# Editing a nanobody against a HicA family toxin

The target was a bacterial addiction module toxin of the HicA family: MAKLPVISGAEAVKTFERAGWRRDRQRGSHVVMLKKGEMASLSVPQHRELAPGTLRSLIRAARMTVDEFADLL

The starting binder was a nanobody, numbered sequentially along its chain: QVQLQESGGGLVQAGSSLRLACAATGSNASKIPRGWYRQAPGKQRGMVAIIGKRGHTYYADSVKGRFTISRDNAKNTVYLQMNSLKPEDTATYYCHAHDLTQTRGRLRRDDYWGQGTQVTVSS

Modelled complex:
């Protein structure tokens, strides 16, 4: 089982971009991301350190495993 | 220090195939080659393909189904098989590796790049 990484919102956005998500817009302190073929969007807070629950929820919404996400860091 | 050495580029006609290789040399085996990026004149360097330490692969939409990334850990080498090449694939292709370290809870990422190999696809 891969450990959930401790990363910033900016690092998470870059990792999701490597997984094929692209920035759509920014709403306040959140970056909204879309991916072709995915019904859900991601709303990534731009904190210096993401709460673990928030990151885990984002990874799940992206339909990724923690292992897949960590591979793209 | 890690050095990344690309090979296999060249001039080919549209519809042809090429196989790029990227070997890591030097004293730091933790910096295994992990991806290919490309840059055409006047454009930003963009991701083409990534292979993670656990073997997960990711591709840019423009190359899916045509390009395949693979890894030979014994040789510290990553390959990019490029099939059905198009003129828009013309670019300098760069091999990429990175080192991730965590110090006092902070993630640091050091990126290493090859010098690039030219791929030119004529119509």
């Amino acid at each position: 089982m891969a450990k959930l990484p401790v990363i910033s919102g900016a690092e998470a956005v870059k990792t999701f971009e490597r997984a094929g998500w692209r920035r759509d817009r920014q709403r306040g302190s959140h970056v909204v991301m879309l991916k072709k073929g995915e019904m859900a969007s991601l709303s990534v807070p731009q904190h210096r350190e993401l709460a673990p629950g928030t990151l885990r929820s984002l990874i799940r919404a992206a339909r990724m495993t923690v292992d897949e996400f960590a591979d793209l860091l | 220090q890690v050095q990344l050495q690309e090979s296999g580029g060249g001039l080919v006609q549209a519809g042809s195939s090429l196989r790029l290789a990227c070997a890591a040399t030097g004293s730091n085996a933790s910096k295994i080659p992990r991806g290919w990026y490309r840059q055409a004149p006047g454009k930003q360097r963009g991701m083409v393909a990534i292979i993670g330490k656990r073997g997960h692969t990711y591709y840019a939409d423009s190359v899916k189904g045509r390009f395949t990334i693979s890894r030979d850990n014994a040789k510290n080498t990553v390959y990019l098989q490029m099939n059905s090449l198009k003129p828009e694939d013309t670019a300098t292709y760069y091999c990429h590796a990175h080192d991730l370290t965590q110090t006092r809870g902070r993630l640091r990422r050091d990126d290493y790049w090859g010098q690039g190999t030219q791929v030119t696809v004529s119509s």

The target site combined helical residues, including acidic Asp67, Glu68 and Asp71, basic Arg18 and hydrophobic Leu72, with loop residues Lys3 through Ile7 and Leu73. The nanobody's CDR2 loop faced the acidic patch, while CDR3 reached Leu73. All structures and outcomes here were computed rather than measured, and real binding may differ.

Each mutant was compared with the baseline, the best design so far. Edited residues always belonged to the binder.

## Mutant 1

With glutamine in place of Leu107 and tyrosine in place of Asp111, both in CDR3, predicted binding was weaker. Leu107 had grazed target Val6, Ile7 and Glu11, while Asp111 had no consistent partner. The mutant could not be placed reliably, leaving the loss unexplained.

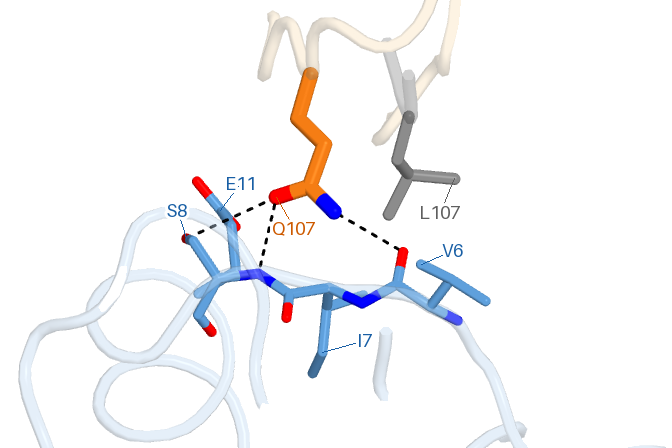
Glutamine (orange) in place of Leu107 (gray), with target Val6, Ile7 and Glu11 (blue). In every panel, a dashed line is a polar contact in that particular model; a bond that most other predictions lack is treated as absent in the text.

## Mutant 2

Asparagine in place of Gly55 and arginine in place of Tyr58, in CDR2, were predicted to be tolerated, without displacing the baseline. Asn55 made a backbone hydrogen bond to target Asp71, which glycine had only brushed. Arg58 rested on target Ala19, giving up tyrosine's contacts with target Glu68 and Leu72. Gains and losses may have cancelled.

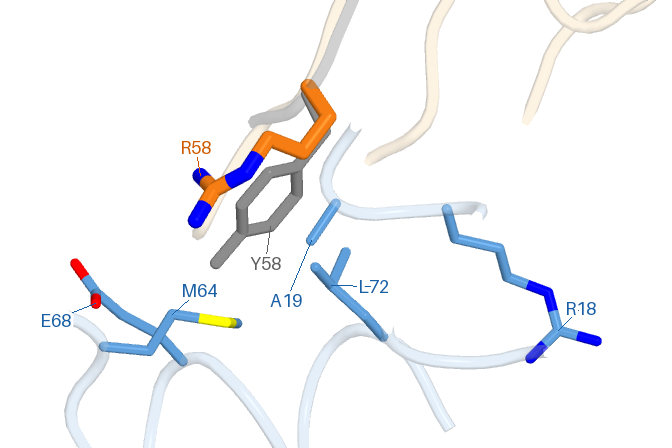
Arginine in place of Tyr58, with target Ala19, Glu68 and Leu72.

## Mutant 3

Valine in place of Gly55 and phenylalanine in place of CDR3's Leu100 were expected to hurt. Gly55 had sat near target Asp71, and Leu100 against target Leu73. Both edits added bulk, but without a dependable pose, crowding remained a guess.

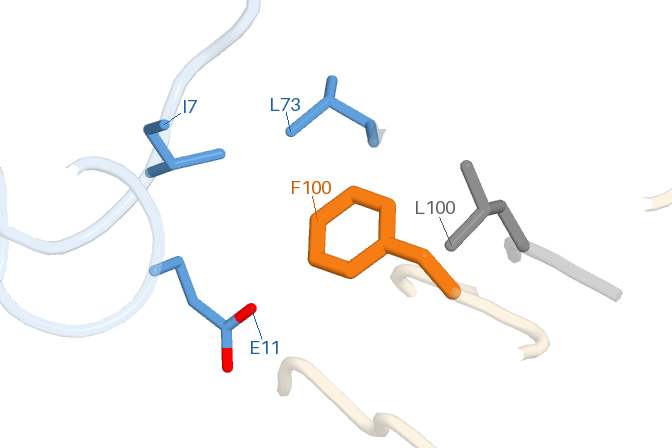
Phenylalanine in place of Leu100, with target Ile7, Glu11 and Leu73.

## Mutant 4

Aspartate in place of Gly52 and tyrosine in place of Arg54 made predicted binding much weaker. Arg54 had formed salt bridges with target Asp67 and Asp71, and Gly52 lay beside the latter. No convincing pose emerged, but making CDR2 more negative plausibly suited this acidic patch poorly.

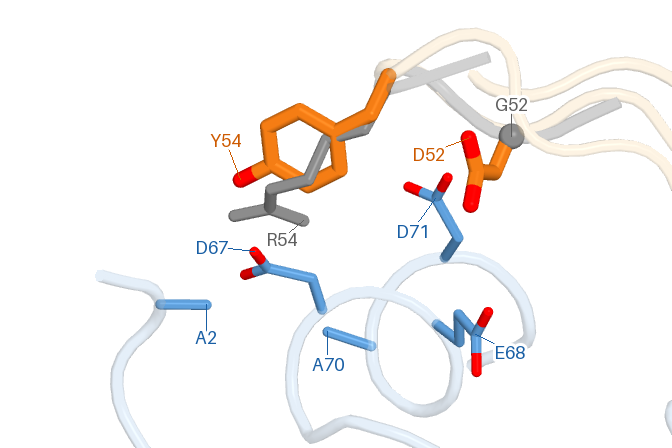
Tyr54 and Asp52 overlaid on the baseline pose, with target Asp67, Glu68 and Asp71.

## Mutant 5

Arginine in place of His98 and tyrosine in place of Asp111, in CDR3, were predicted to be advantageous, and became the baseline. Arg98 kept histidine's hydrogen bond to the target Leu73 backbone, and Tyr111 bonded there too, where aspartate had been idle.

The pose shifted, bringing binder Leu107 against target Pro5. Binder Arg109 escaped the like charge of target Arg18, although Arg98 now approached it. Better anchoring at target Leu73 may explain the gain, but neither edit was tested alone.

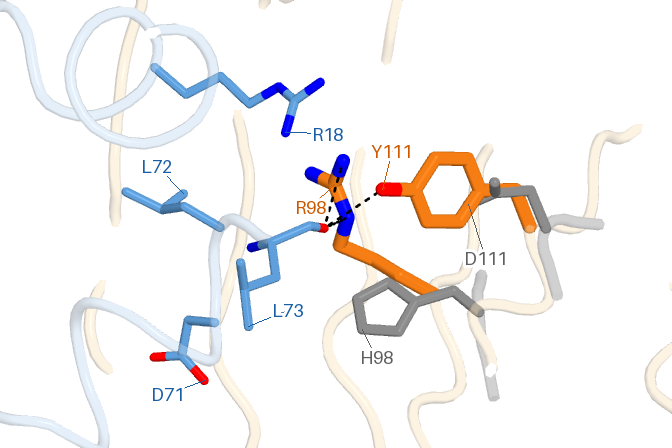
The Arg98 and Tyr111 edits, with the old binder overlaid on the new pose beside target Arg18 and Leu73.

## Mutant 6

Lysine in place of Ile50 and isoleucine in place of Arg54, in CDR2, weakened predicted binding. Ile50 had leaned on target Leu72, and Arg54 had paired with target Asp67. In a different pose, Lys50 formed salt bridges with target Asp67 and Asp71, while Ile54 met target Arg18 and Leu73. These new pairings apparently did not repay the lost arrangement.

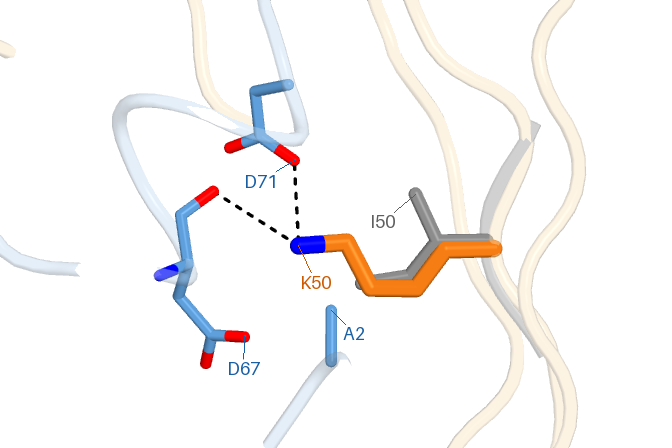
Lysine in place of Ile50, with the old binder overlaid on the new pose beside target Asp67 and Asp71.

## Mutant 7

Asparagine in place of Ile50 and leucine in place of Lys53 were predicted to be severely damaging. Position 53 kept its backbone hydrogen bond to target Asp71, but Asn50 left target Leu72 for the backbone of target Arg18. Losing hydrophobic packing may have outweighed the polar contacts gained here and elsewhere.

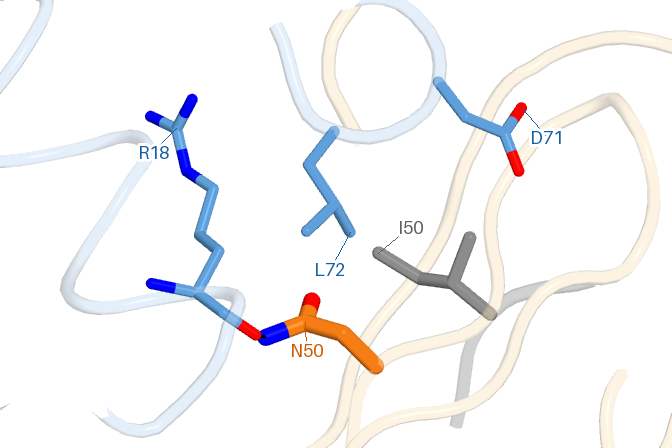
Asparagine in place of Ile50, with target Arg18, Asp71 and Leu72.

## Mutant 8

With lysine in place of His56 and glutamine in place of Leu107, predicted binding was stronger, and both edits joined the baseline. In CDR2, Lys56 turned a hydrogen bond with target Glu68 into a salt bridge. Gln107 exchanged leucine's contact with target Pro5 for packing against target Val6 and a hydrogen bond to its backbone. Either could have contributed. Gln107 and Tyr111 had fared poorly together in mutant 1, suggesting that their context mattered.

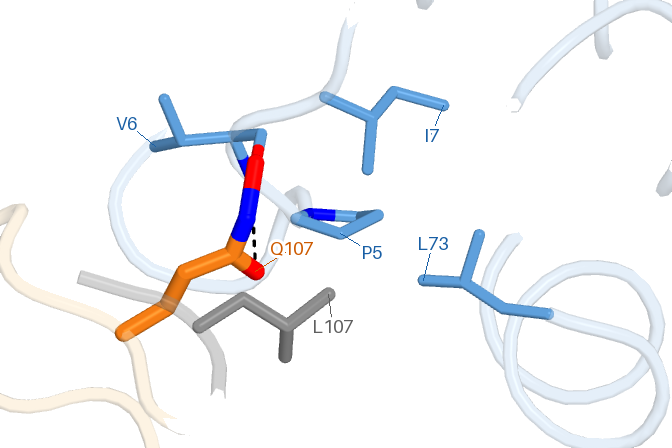
Glutamine in place of Leu107, with target Pro5, Val6 and Ile7.

## Mutant 9

Tyrosines in place of Lys56 and Leu100 were expected to hurt badly. Tyr56 spread across the acidic patch without the salt bridge to target Glu68, while Tyr100 bonded to the target Leu73 backbone. The pose shifted, and binder Pro33, Tyr58 and Gln107 lost contacts. The added aromatic rings seemingly could not compensate.

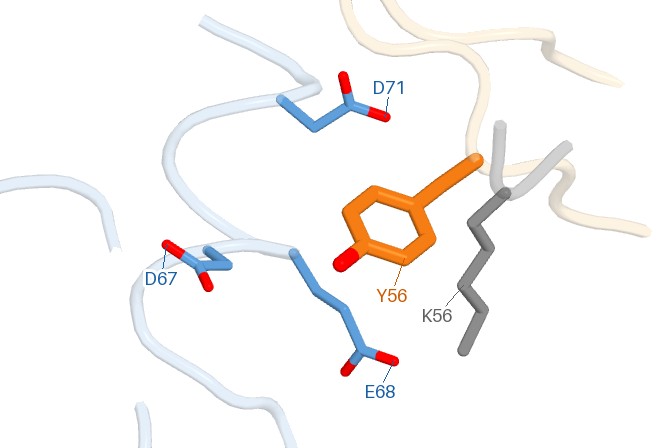
Tyrosine in place of Lys56, with target Asp67, Glu68 and Asp71.

## Mutant 10

Asparagine in place of Tyr58 and serine in place of CDR3's Gln102 left predicted binding far weaker. Tyr58 had hydrogen-bonded to target Asp71 and lain against it and Leu72, whereas Gln102 only skimmed the target's N-terminal loop. Losing the ring seemed the likelier cause, though no trustworthy pose was available.

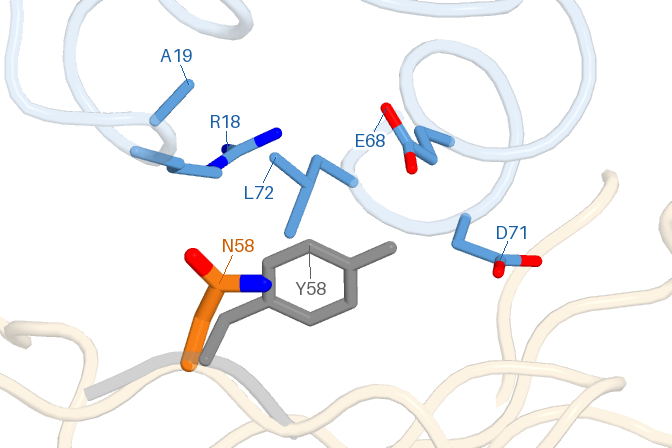
Asparagine in place of Tyr58, with target Asp71 and Leu72.

## Mutant 11

Tyrosines in place of Arg98 and Leu100 left predicted binding essentially unchanged, so the baseline stayed. Tyr98 still touched target Leu73 but lost the hydrogen bond. Tyr100 nestled against target Pro5 and Leu73 and bonded to the target Val6 backbone as binder Gln107 let go. This tolerance cast suspicion on Tyr56 in mutant 9.

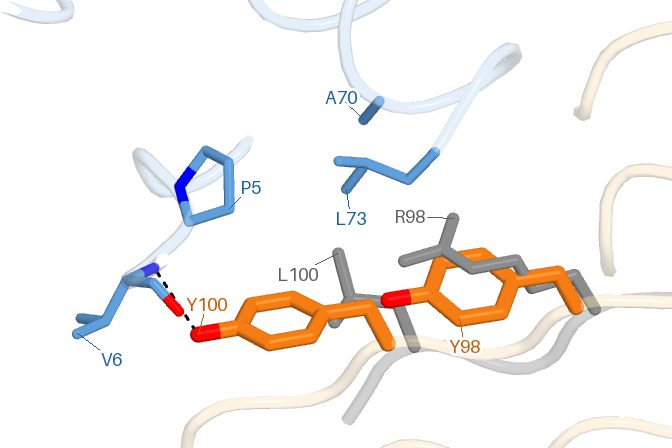
Tyrosines in place of Arg98 and Leu100, with target Pro5, Val6 and Leu73.

## Mutant 12

Arginine in place of Lys56 and threonine in place of Tyr58 were predicted to be highly damaging. No reliable pose remained. Arginine preserved the charge that had paired with target Glu68, so lost tyrosine packing against target Asp71 and Leu72 was again the stronger suspect.

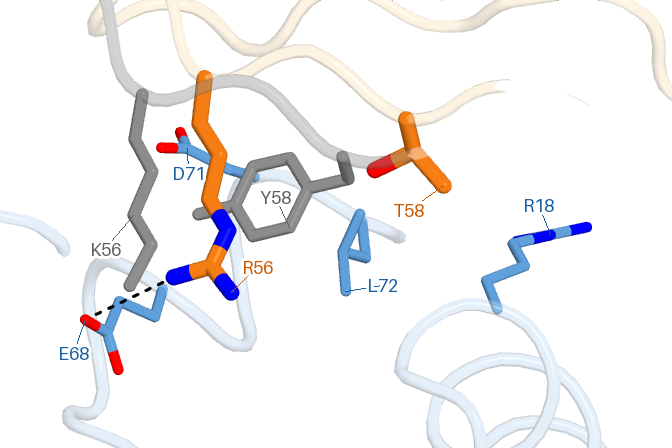
The Thr58 and Arg56 edits, with target Glu68, Asp71 and Leu72.

## Mutant 13

Leucine in place of CDR1's Pro33 and phenylalanine in place of Gln102 were expected to make little difference, and were not kept. Leu33 touched target Asp71 as proline had. Phe102 settled against target Lys3 and Pro5, but binder Arg98 lost its packing with target Leu73, perhaps offsetting that gain.

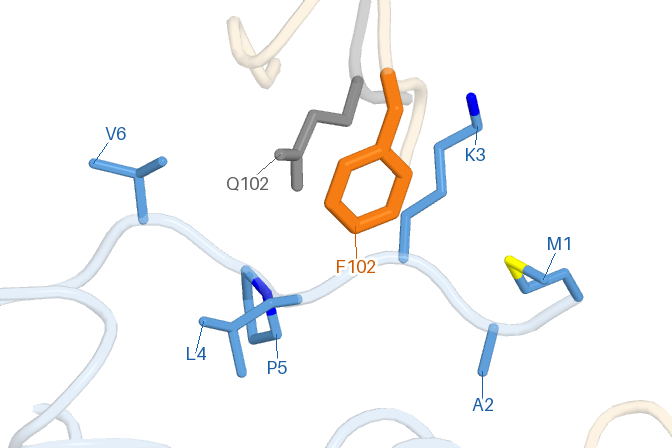
Phenylalanine in place of Gln102, with target Lys3 and Pro5.

## Mutant 14

Isoleucine in place of Gln102 and proline in place of Arg109 were predicted to be tolerated, and the baseline stood. Ile102 found no lasting partner, while Pro109 lay against target Pro5 and Ile7, where arginine had made only glancing contact. Elsewhere in CDR3, polar contacts were traded, apparently evenly.

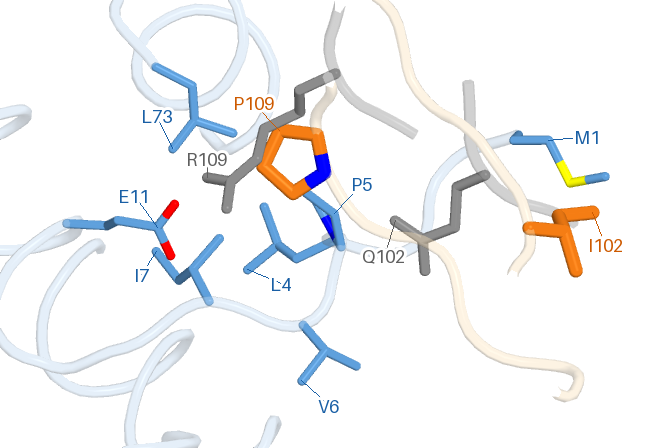
The Pro109 and Ile102 edits, with target Pro5, Val6 and Ile7.

## Mutant 15

With leucine in place of Pro33 and valine in place of Ile50, predicted binding fell sharply. The original residues had touched target Asp71 and Leu72, respectively, and the mutant had no credible pose. Since Leu33 was tolerated in mutant 13, valine may have been too short to reach target Leu72.

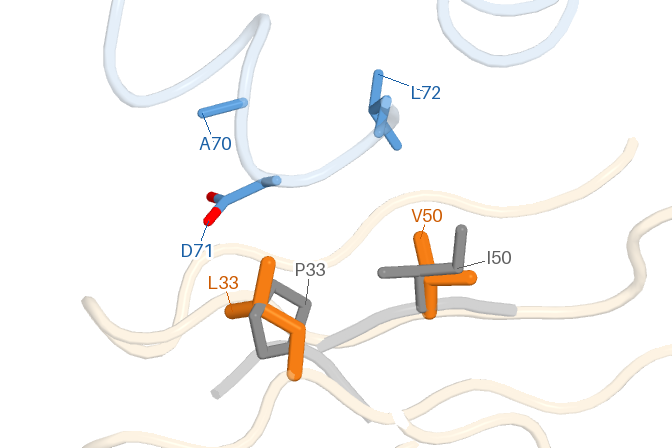
Val50 and Leu33 overlaid on the baseline pose, with target Asp71 and Leu72.

## Mutant 16

Methionine in place of Gln107 and threonine in place of Arg109 were expected to hurt. Neither newcomer held a steady contact. Arg109 had been peripheral, so the likelier cost was losing glutamine's hold on target Val6, as methionine has no side-chain amide for hydrogen bonding.

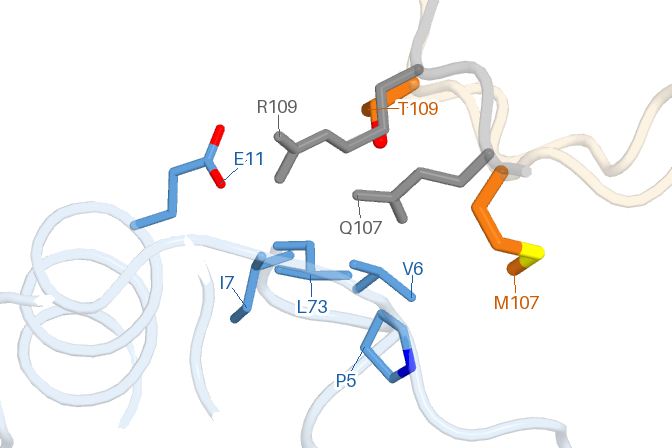
The Met107 and Thr109 edits, with target Pro5, Val6 and Ile7.

## The resulting design

The best design was mutant 8, carrying Lys56, Arg98, Gln107 and Tyr111: QVQLQESGGGLVQAGSSLRLACAATGSNASKIPRGWYRQAPGKQRGMVAIIGKRGKTYYADSVKGRFTISRDNAKNTVYLQMNSLKPEDTATYYCHARDLTQTRGRQRRDYYWGQGTQVTVSS

Its predicted binding was much stronger than the starting nanobody's, with moderate confidence in the modelled interface.

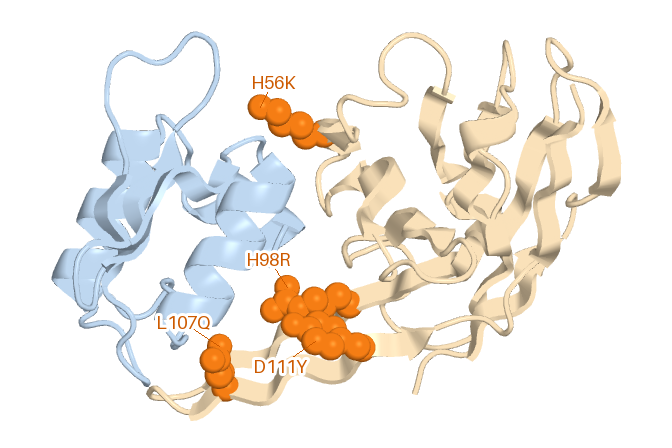
The final complex, with the target pale blue, the binder pale orange and changed side chains as orange spheres.

## What this target wants

The predictions favored a positive CDR2 facing the acidic helix, with binder Arg54 paired to target Asp67 and binder Lys56 to target Glu68. Around target Asp71 and Leu72, they favored isoleucine at binder position 50 and a large side chain at 58, supported by binder Pro33 and the Lys53 backbone. In CDR3, they favored side chains able to hydrogen-bond to exposed backbone: Arg98 at target Leu73 and Gln107 at target Val6.

Because edits came in pairs, individual preferences remained inferences. The predictions argued against making CDR2 less positive, shortening Ile50 or making it polar, shrinking Tyr58, and surrendering the bond to target Val6 without a replacement.